# Side-chain changes in a minibinder against a DUF4189 domain-containing protein

The target was a DUF4189 domain-containing protein from Pseudomonadota, and the sequence used may represent only one domain of it.

Target sequence: MFRFLFLFYIFISISYGSDQKGNTFIQQLLEWNIDYKKLDKFKSGAGCMPKNKSKYEALGLSYNLADINYAKKIALQGCEQMKKKNKILNECNCEIIFINNHFVTKE

Starting minibinder, 77 residues: ERKKLLKKAKKIVEEAVEKYKKVEKVEEEYDIDGFEVEVEKDGDNLEVEAYKNGKLLMEEHKDNDNSYFIAFAQVSQ

Backbone model:
């Protein structure tokens, strides 16, 4: 019976922190019927996830732009506009989640 | 379900973007399928917002054909 080895490998191989935020961003966009990975470059994604929650409360998306720095700026702007218009300013901070198809760890 | 609501909201916004992309200037508000849609265009700047029950669900902003952002809110159900 290899049940304990199977459980240990699953626990150890799960990348909680950074993989969770990236996967959540991708999955929340899929709920909107948007496949982020198929969008044309240059692109970026931004999001606002409260510390006590596992989903973004606001998302910003940019794609098919001529410049990556502009794409990042626009994605953040979209996230911040959603926070402002829905009055969730103090629940979370918008941060870059993807630059093109590269998941970004905050540091 | 929730996915159907979000898909409909996105379709409404995309159709509004397509409808007004060649319009020089517009400022309109209308209701469709329980959504309140707000459209504002001034030259190359187009903004479309879809609200449901007073909450902004989706916003698309185009600045010419080369620049736009889309913003989304989480829908709690």
């Amino acid at each position: 019976m290899f049940r304990f080895l199977f459980l240990f490998y699953i626990f150890i191989s799960i990348s909680y922190g950074s993989d969770q935020k990236g996967n959540t961003f991708i999955q929340q966009l899929l709920e909107w019927n948007i496949d982020y990975k198929k969008l044309d470059k240059f692109k970026s994604g931004a999001g606002c996830m409260p510390k006590n929650k596992s989903k973004y409360e606001a998302l910003g998306l940019s794609y098919n732009l001529a410049d990556i720095n502009y794409a990042k700026k626009i994605a953040l702007q979209g996230c911040e506009q959603m926070k402002k218009k829905n009055k969730i300013l103090n629940e979370c901070n918008c941060e870059i989640i993807f630059i093109n198809n590269h998941f970004v760890t905050k540091e | 379900e929730r996915k159907k609501l979000l898909k409909k909201a996105k379709k409404i916004v995309e159709e509004a973007v397509e409808k007004y992309k060649k319009v020089e200037k517009v400022e309109e508000e209308y209701d469709i399928d329980g959504f309140e849609v707000e459209v504002e265009k001034d030259g190359d700047n187009l903004e479309v917002e879809a609200y449901k029950n007073g909450k902004l669900l989706m916003e698309e902003h185009k600045d010419n054909d080369n620049s736009y952002f889309i913003a989304f809110a989480q829908v709690s159900q």

The site comprised a target strand running from Glu57 to Ser62, flanked by one helix bearing Glu31 and Trp32 and another bearing Tyr70, Met82 and Lys85. In the starting design, the binder's fifth strand paired with the target strand through backbone hydrogen bonds. Its first helix lay against Trp32, and its third and fourth strands faced Lys85.

Every structure and binding outcome described here was computed, and none was measured. Each variant was built on and compared with the running best, initially the starting design. All changes were made in the binder.

## Variant 1

Arginine in place of Lys3, glutamine in place of Leu57 and leucine in place of Ala73 were predicted to destabilize the complex greatly. Positions 3 and 57, in the helix and fourth strand, remained marginal to the interface. Leu73, in the fifth strand, kept alanine's contact with target Met82 and also reached Asn86. Crowding there is possible, but the contacts did not explain so large a loss.

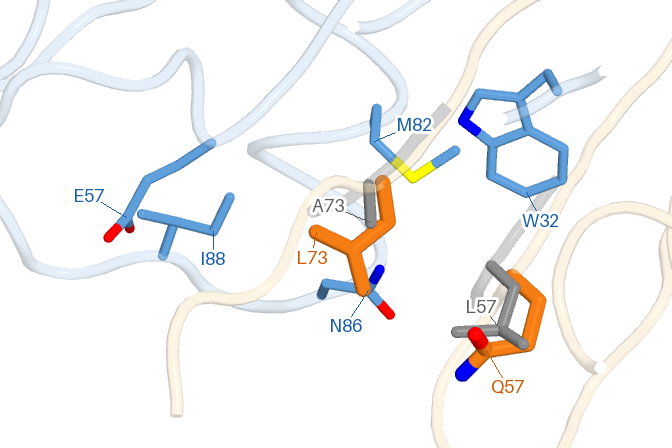
Leucine in place of Ala73 and glutamine in place of Leu57 are shown with target Trp32, Met82 and Asn86, with old side chains gray, new ones orange and target residues blue. Dashes in these pictures mark polar contacts in a single prediction; the text goes by what most predictions agree on, which may be fewer bonds.

## Variant 2

With tyrosine in place of Lys3, proline in place of Leu56, histidine in place of Ser67 and lysine in place of Ala73, the modelled interaction became much weaker. The binder could not be placed reliably, so its new contacts were unknown. Leu56 had rested on target Met82 and Lys85 and formed a backbone hydrogen bond with Asn86. Proline may have distorted that strand, and Lys73 may have brought a charge against the nonpolar Met82.

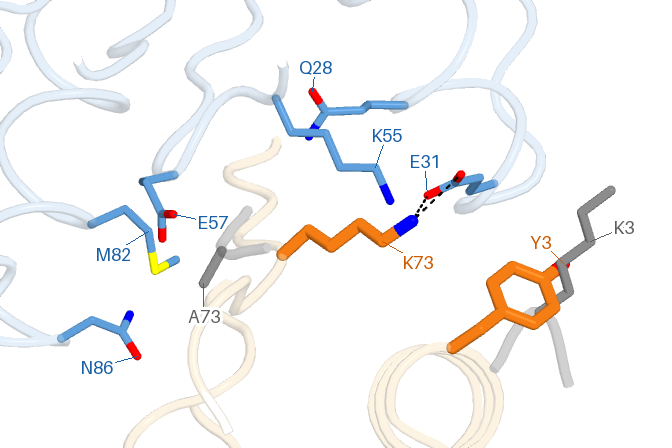
Lysine in place of Ala73 and tyrosine in place of Lys3 are shown with target Glu31, Met82 and Asn86.

## Variant 3

Glutamine in place of Leu6, tryptophan in place of Tyr51 and glutamine in place of Tyr68 were predicted to stabilize the complex, and all were carried forward. Gln6 retained leucine's contacts with target Glu31 and Trp32. In the third strand, Trp51 lay against target Lys85, which tyrosine had only grazed, and its broader ring probably suited the lysine's hydrocarbon stem. Gln68 traded contact with target Tyr63 for packing and a hydrogen bond with Tyr70.

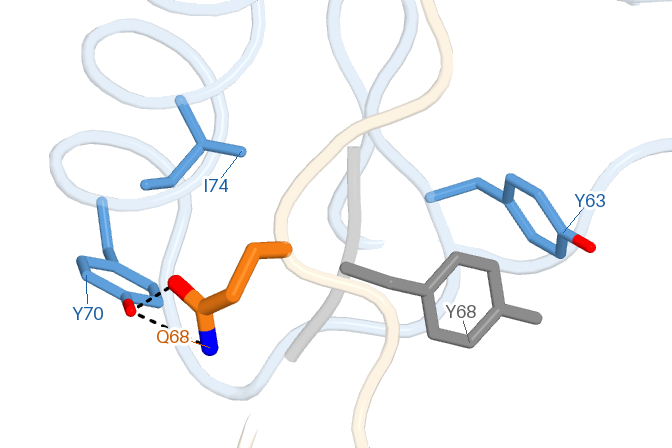
Glutamine in place of Tyr68 is shown with target Tyr63, Tyr70 and Ile74.

## Variant 4

The modelled interaction weakened with arginine in place of Lys10, aspartate in place of Glu59 and glutamine in place of Ala71. Arg10 kept the helix's hydrogen bonds to the target backbone but no longer packed against Trp32. Asp59 preserved the salt bridge to target Lys85. Gln71, in the fifth strand, gained a hydrogen bond to target Gln81 but left Met82. The lost nonpolar contacts may have outweighed the polar gain.

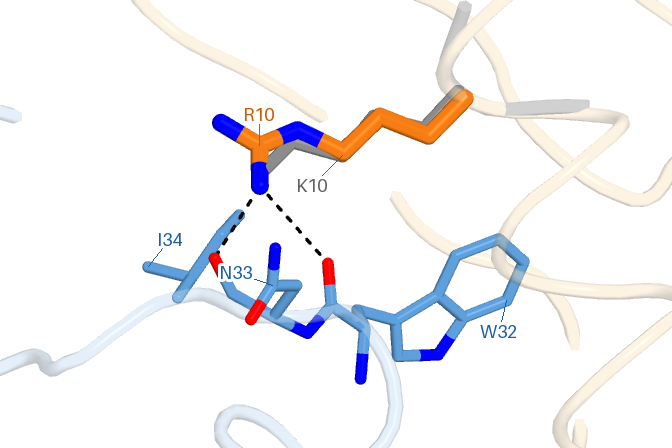
Arginine in place of Lys10 is shown with target Trp32, Asn33 and Ile34.

## Variant 5

Isoleucine in place of Lys3, leucine in place of Glu59, valine in place of Lys62 and tyrosine in place of Phe69 strengthened the modelled interaction, giving a new running best. Ile3 added contact with target Glu31, whose backbone now accepted a hydrogen bond from binder Gln6. The new Leu59 replaced a salt bridge to target Lys85 with packing, suggesting that nonpolar cover served this lysine well. Tyr69 lay on target Ile74, Gln77 and Gly78 as phenylalanine had, while position 62 stayed clear of the target.

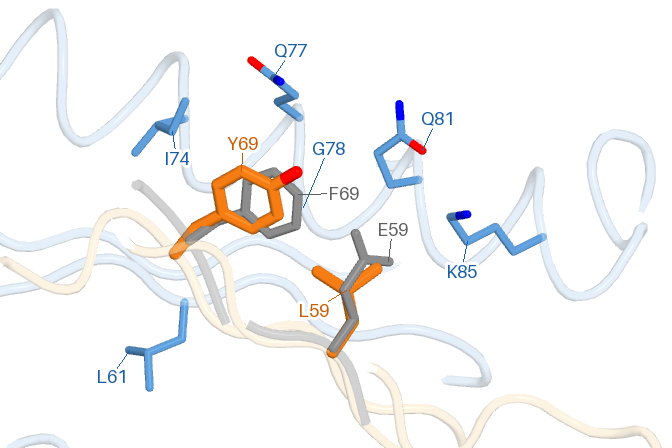
Tyrosine in place of Phe69 and leucine in place of Glu59 are shown with target Ile74, Gln77, Gly78 and Lys85.

## Variant 6

A large destabilization was predicted for asparagine in place of Gln6, lysine in place of Leu56 and glutamine in place of Asn66. The shorter Asn6 lost the hydrogen bond to the backbone of target Glu31. Lys56 kept leucine's contacts but set a positive charge beside target Lys85, a likely source of repulsion. Gln66, in the fifth strand, made no persistent contact.

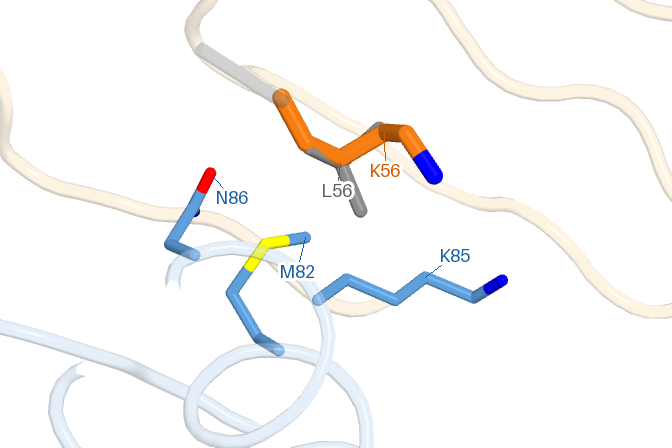
Lysine in place of Leu56 is shown with target Met82, Lys85 and Asn86.

## Variant 7

Methionine in place of Ala9 and leucine in place of Val75 made the modelled interaction weaker. Met9 reached from the helix onto target Trp32, which alanine had only brushed, but loop residue 75 lost its own contact with that ring. Binder Phe72 also parted from target Leu61. The space around the tryptophan may not have accommodated the extra bulk.

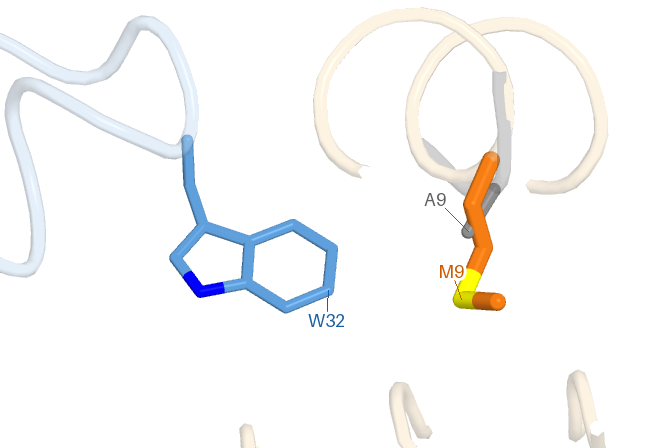
Methionine in place of Ala9 is shown with target Trp32.

## Variant 8

Phenylalanine in place of Gln6, proline in place of Lys10, serine in place of Phe72 and aspartate in place of Gln74 were predicted to destabilize the complex severely. The binder shifted position. Phe72 had occupied a hydrophobic patch formed by target Leu29, Trp32, Ile34, Leu59 and Leu61, whereas the small, polar serine touched only Met82. Backbone pairing at binder positions 72 and 74 disappeared, and Phe6 lost hold of the target. Proline probably strained the helix, and Asp74 may have been repelled by target Glu57.

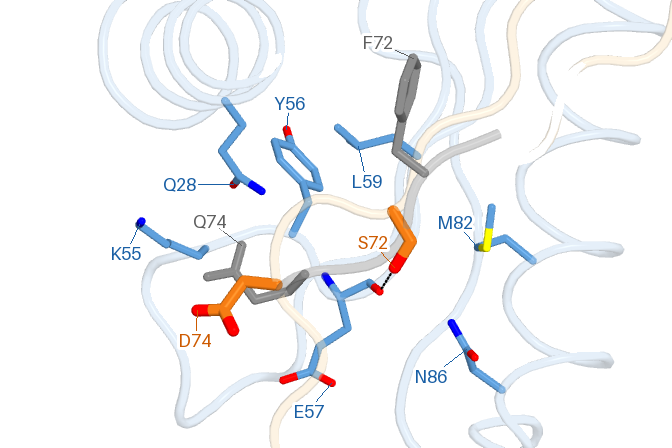
Serine in place of Phe72 and aspartate in place of Gln74 are shown with target Glu57, Leu59 and Met82.

## Variant 9

The modelled interaction was much weaker with tyrosine in place of each of Trp51, Leu56 and Phe72. Tyr56 retained leucine's contacts, but binder positions 49, 51 and 59 all ceased to pack against target Lys85. Tyr72 lost nearly all contact with the hydrophobic patch, along with its backbone bond to target Leu59. Its hydroxyl was plausibly hard to bury there.

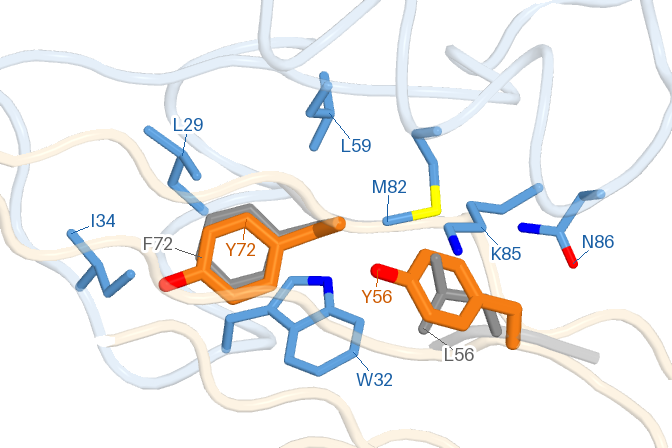
Tyrosines in place of Phe72 and Leu56 are shown with target Trp32, Leu59, Met82 and Lys85.

## Variant 10

Arginine in place of Lys10, glutamate in place of Ser67 and arginine in place of Gln74 were predicted to destabilize the complex. Arg10 reproduced lysine's contacts. Glu67 formed a hydrogen bond to target Tyr70, while binder Gln68 switched from that residue to Tyr63. In the loop, Arg74 kept its backbone pairing but lost glutamine's bond to target Gln28 and lay against Lys55, perhaps an unfavorable meeting of positive side chains.

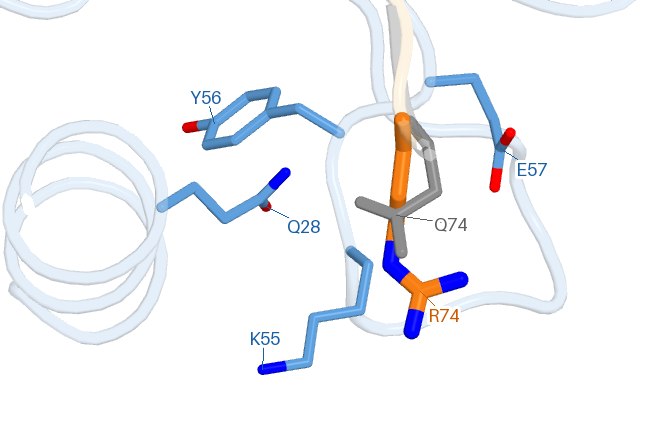
Arginine in place of Gln74 is shown with target Gln28, Lys55 and Glu57.

## Variant 11

Methionine in place of Gln6 and isoleucine in place of Trp51 sharply weakened the modelled interaction. Met6 still touched target Trp32 but could not donate a hydrogen bond to the Glu31 backbone, and binder Arg2 lost its salt bridge to that glutamate. Ile51 no longer reached target Lys85. Both flanks of the interface thus appeared to loosen.

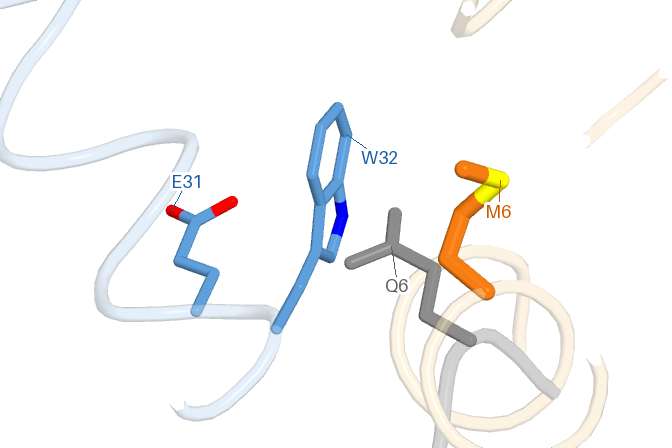
Methionine in place of Gln6 is shown with target Glu31 and Trp32.

## Variant 12

Glutamine in place of Asn66 and tyrosine in place of Gln74 strengthened the modelled interaction, and both entered the running best. Unlike in variant 6, the longer Gln66 formed a hydrogen bond to the backbone of target Asn64. Tyr74 gave up the bond to target Gln28 but kept the backbone pairing and lay against both Lys55 and Glu57. A neutral ring with a polar tip may have suited this charged pair.

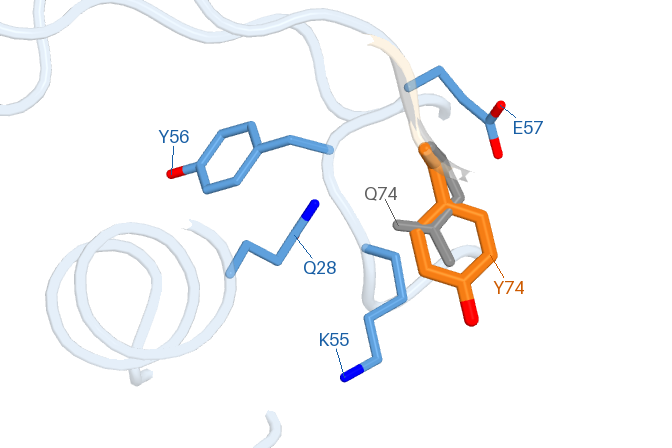
Tyrosine in place of Gln74 is shown with target Gln28, Lys55 and Glu57.

## Variant 13

Histidine in place of Arg2, isoleucine in place of Leu56, leucine in place of Gln68 and methionine in place of Phe72 were predicted to destabilize the complex greatly. His2 lost the helix's salt bridge to target Glu31, and Leu68 could not hydrogen-bond to target Tyr70. Met72 covered less of the hydrophobic patch, missing target Ile34 and Leu61, while Ile56 kept leucine's contacts. Several losses may have added together.

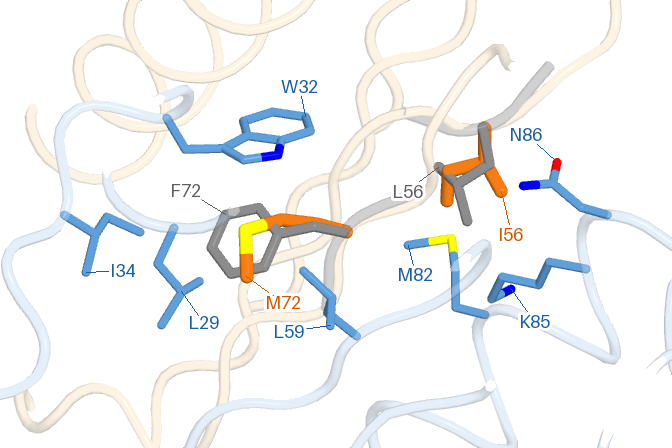
Methionine in place of Phe72 and isoleucine in place of Leu56 are shown with target Trp32, Ile34, Met82 and Lys85.

## Variant 14

With valine in place of both Leu56 and Leu59, leucine in place of Met58 and phenylalanine in place of Tyr74, the modelled interaction became far weaker. In the fourth strand, Val56 and Leu58 kept their partners, but the shorter Val59 moved from target Lys85 to Met82. Phe74 lost its packing on target Lys55 and Glu57 and its backbone pairing, hinting that the tyrosine hydroxyl had helped seat the loop.

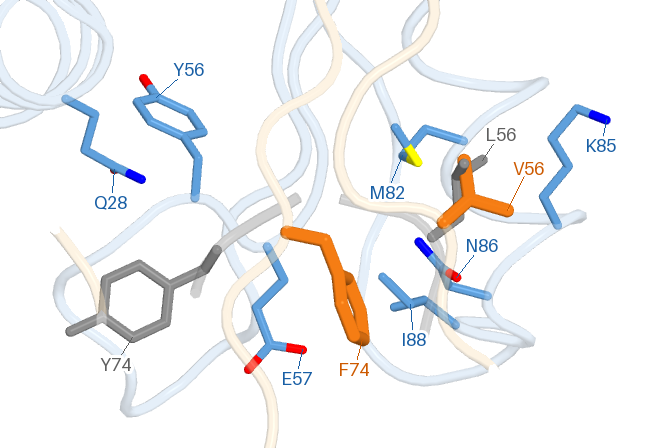
Valine in place of Leu56 and phenylalanine in place of Tyr74 are shown with target Glu57, Met82 and Lys85.

## Variant 15

Lysine in place of His61, isoleucine in place of Ser67 and leucine in place of Phe72 left the predicted stability essentially unchanged, and the running best was retained. Positions 61 and 67 had little or no target contact before or after. Leu72 packed only against target Trp32 but kept its backbone bond to target Leu59, and binder Ile70 gained contact with target Leu61. Full coverage of the patch was apparently dispensable in this setting.

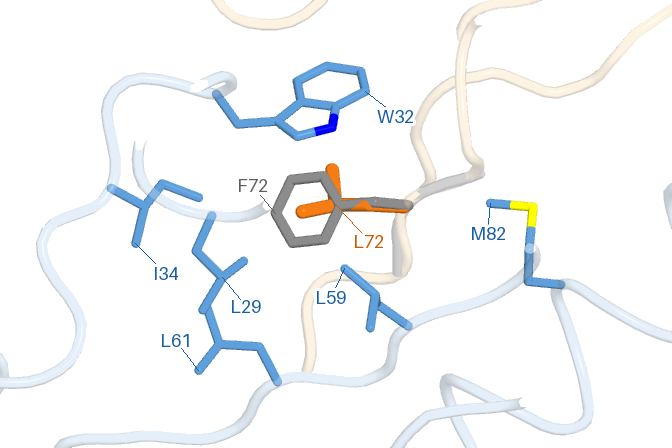
Leucine in place of Phe72 is shown with target Leu29, Trp32, Ile34, Leu59 and Leu61.

## Variant 16

Destabilization was predicted for lysine in place of Ile3, phenylalanine in place of Gln6 and isoleucine in place of Phe72. Lys3 scarcely reached target Glu31, and Phe6 packed against Glu31 and Trp32 without glutamine's hydrogen bond. Ile72 made the same contacts as leucine had in variant 15, so the loss may have arisen in the helix or from isoleucine's different branching.

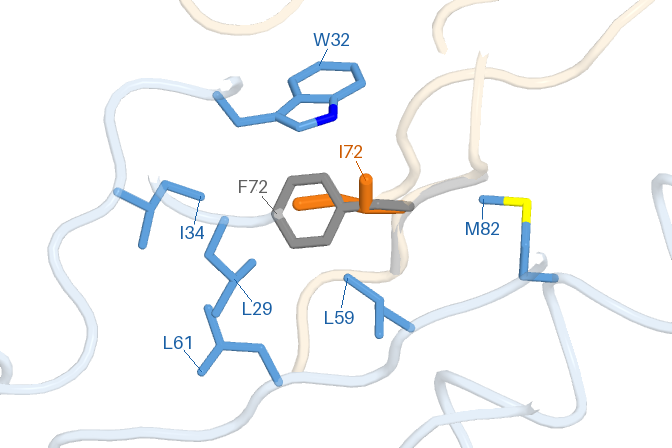
Isoleucine in place of Phe72 is shown with target Leu29, Trp32, Ile34, Leu59 and Leu61.

## The best design and what the target favored

Variant 12, which also carried the changes of variants 3 and 5, was the best overall. It was predicted to form a far more stable complex than the starting design, with a confidently modelled interface.

Final sequence: ERIKLQKKAKKIVEEAVEKYKKVEKVEEEYDIDGFEVEVEKDGDNLEVEAWKNGKLLMLEHVDNDQSQYIAFAYVSQ

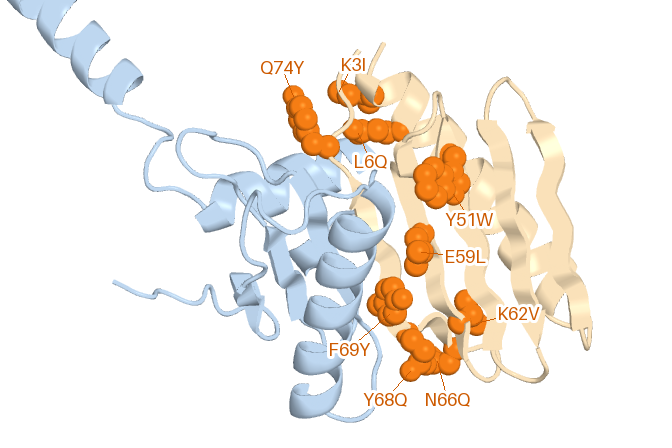
The whole final complex is shown with the target pale blue, the binder pale orange and the side chains that differ from the start as orange spheres.

Because changes always came in groups, preferences at single positions remained inferences. The predictions favored backbone pairing of binder residues 70, 72 and 74 with target Leu61, Leu59 and Glu57. Along this stretch they favored phenylalanine or possibly leucine at 72 against target Trp32, small alanines at 71 and 73 against Met82, and tyrosine at 74 beside Lys55 and Glu57.

On one flank, they favored binder Arg2, Ile3 and Gln6 for a salt bridge, packing and a hydrogen bond to target Glu31, with Lys10 against Trp32. On the other, they favored surrounding target Lys85 with the binder's nonpolar Trp51, Leu56 and Leu59 while Glu49 paired with its charge. Every variant that replaced Leu56 was predicted to be much less stable, even when that position's contacts survived. Glutamines at 66 and 68 supplied hydrogen bonds to target Asn64 and Tyr70.

The predictions disfavored designs with a hydroxyl-bearing side chain at 72, a charged one at 56 or 74, added bulk at 71 and 73 or at 9 and 75 together, or proline within the binding helix or strands.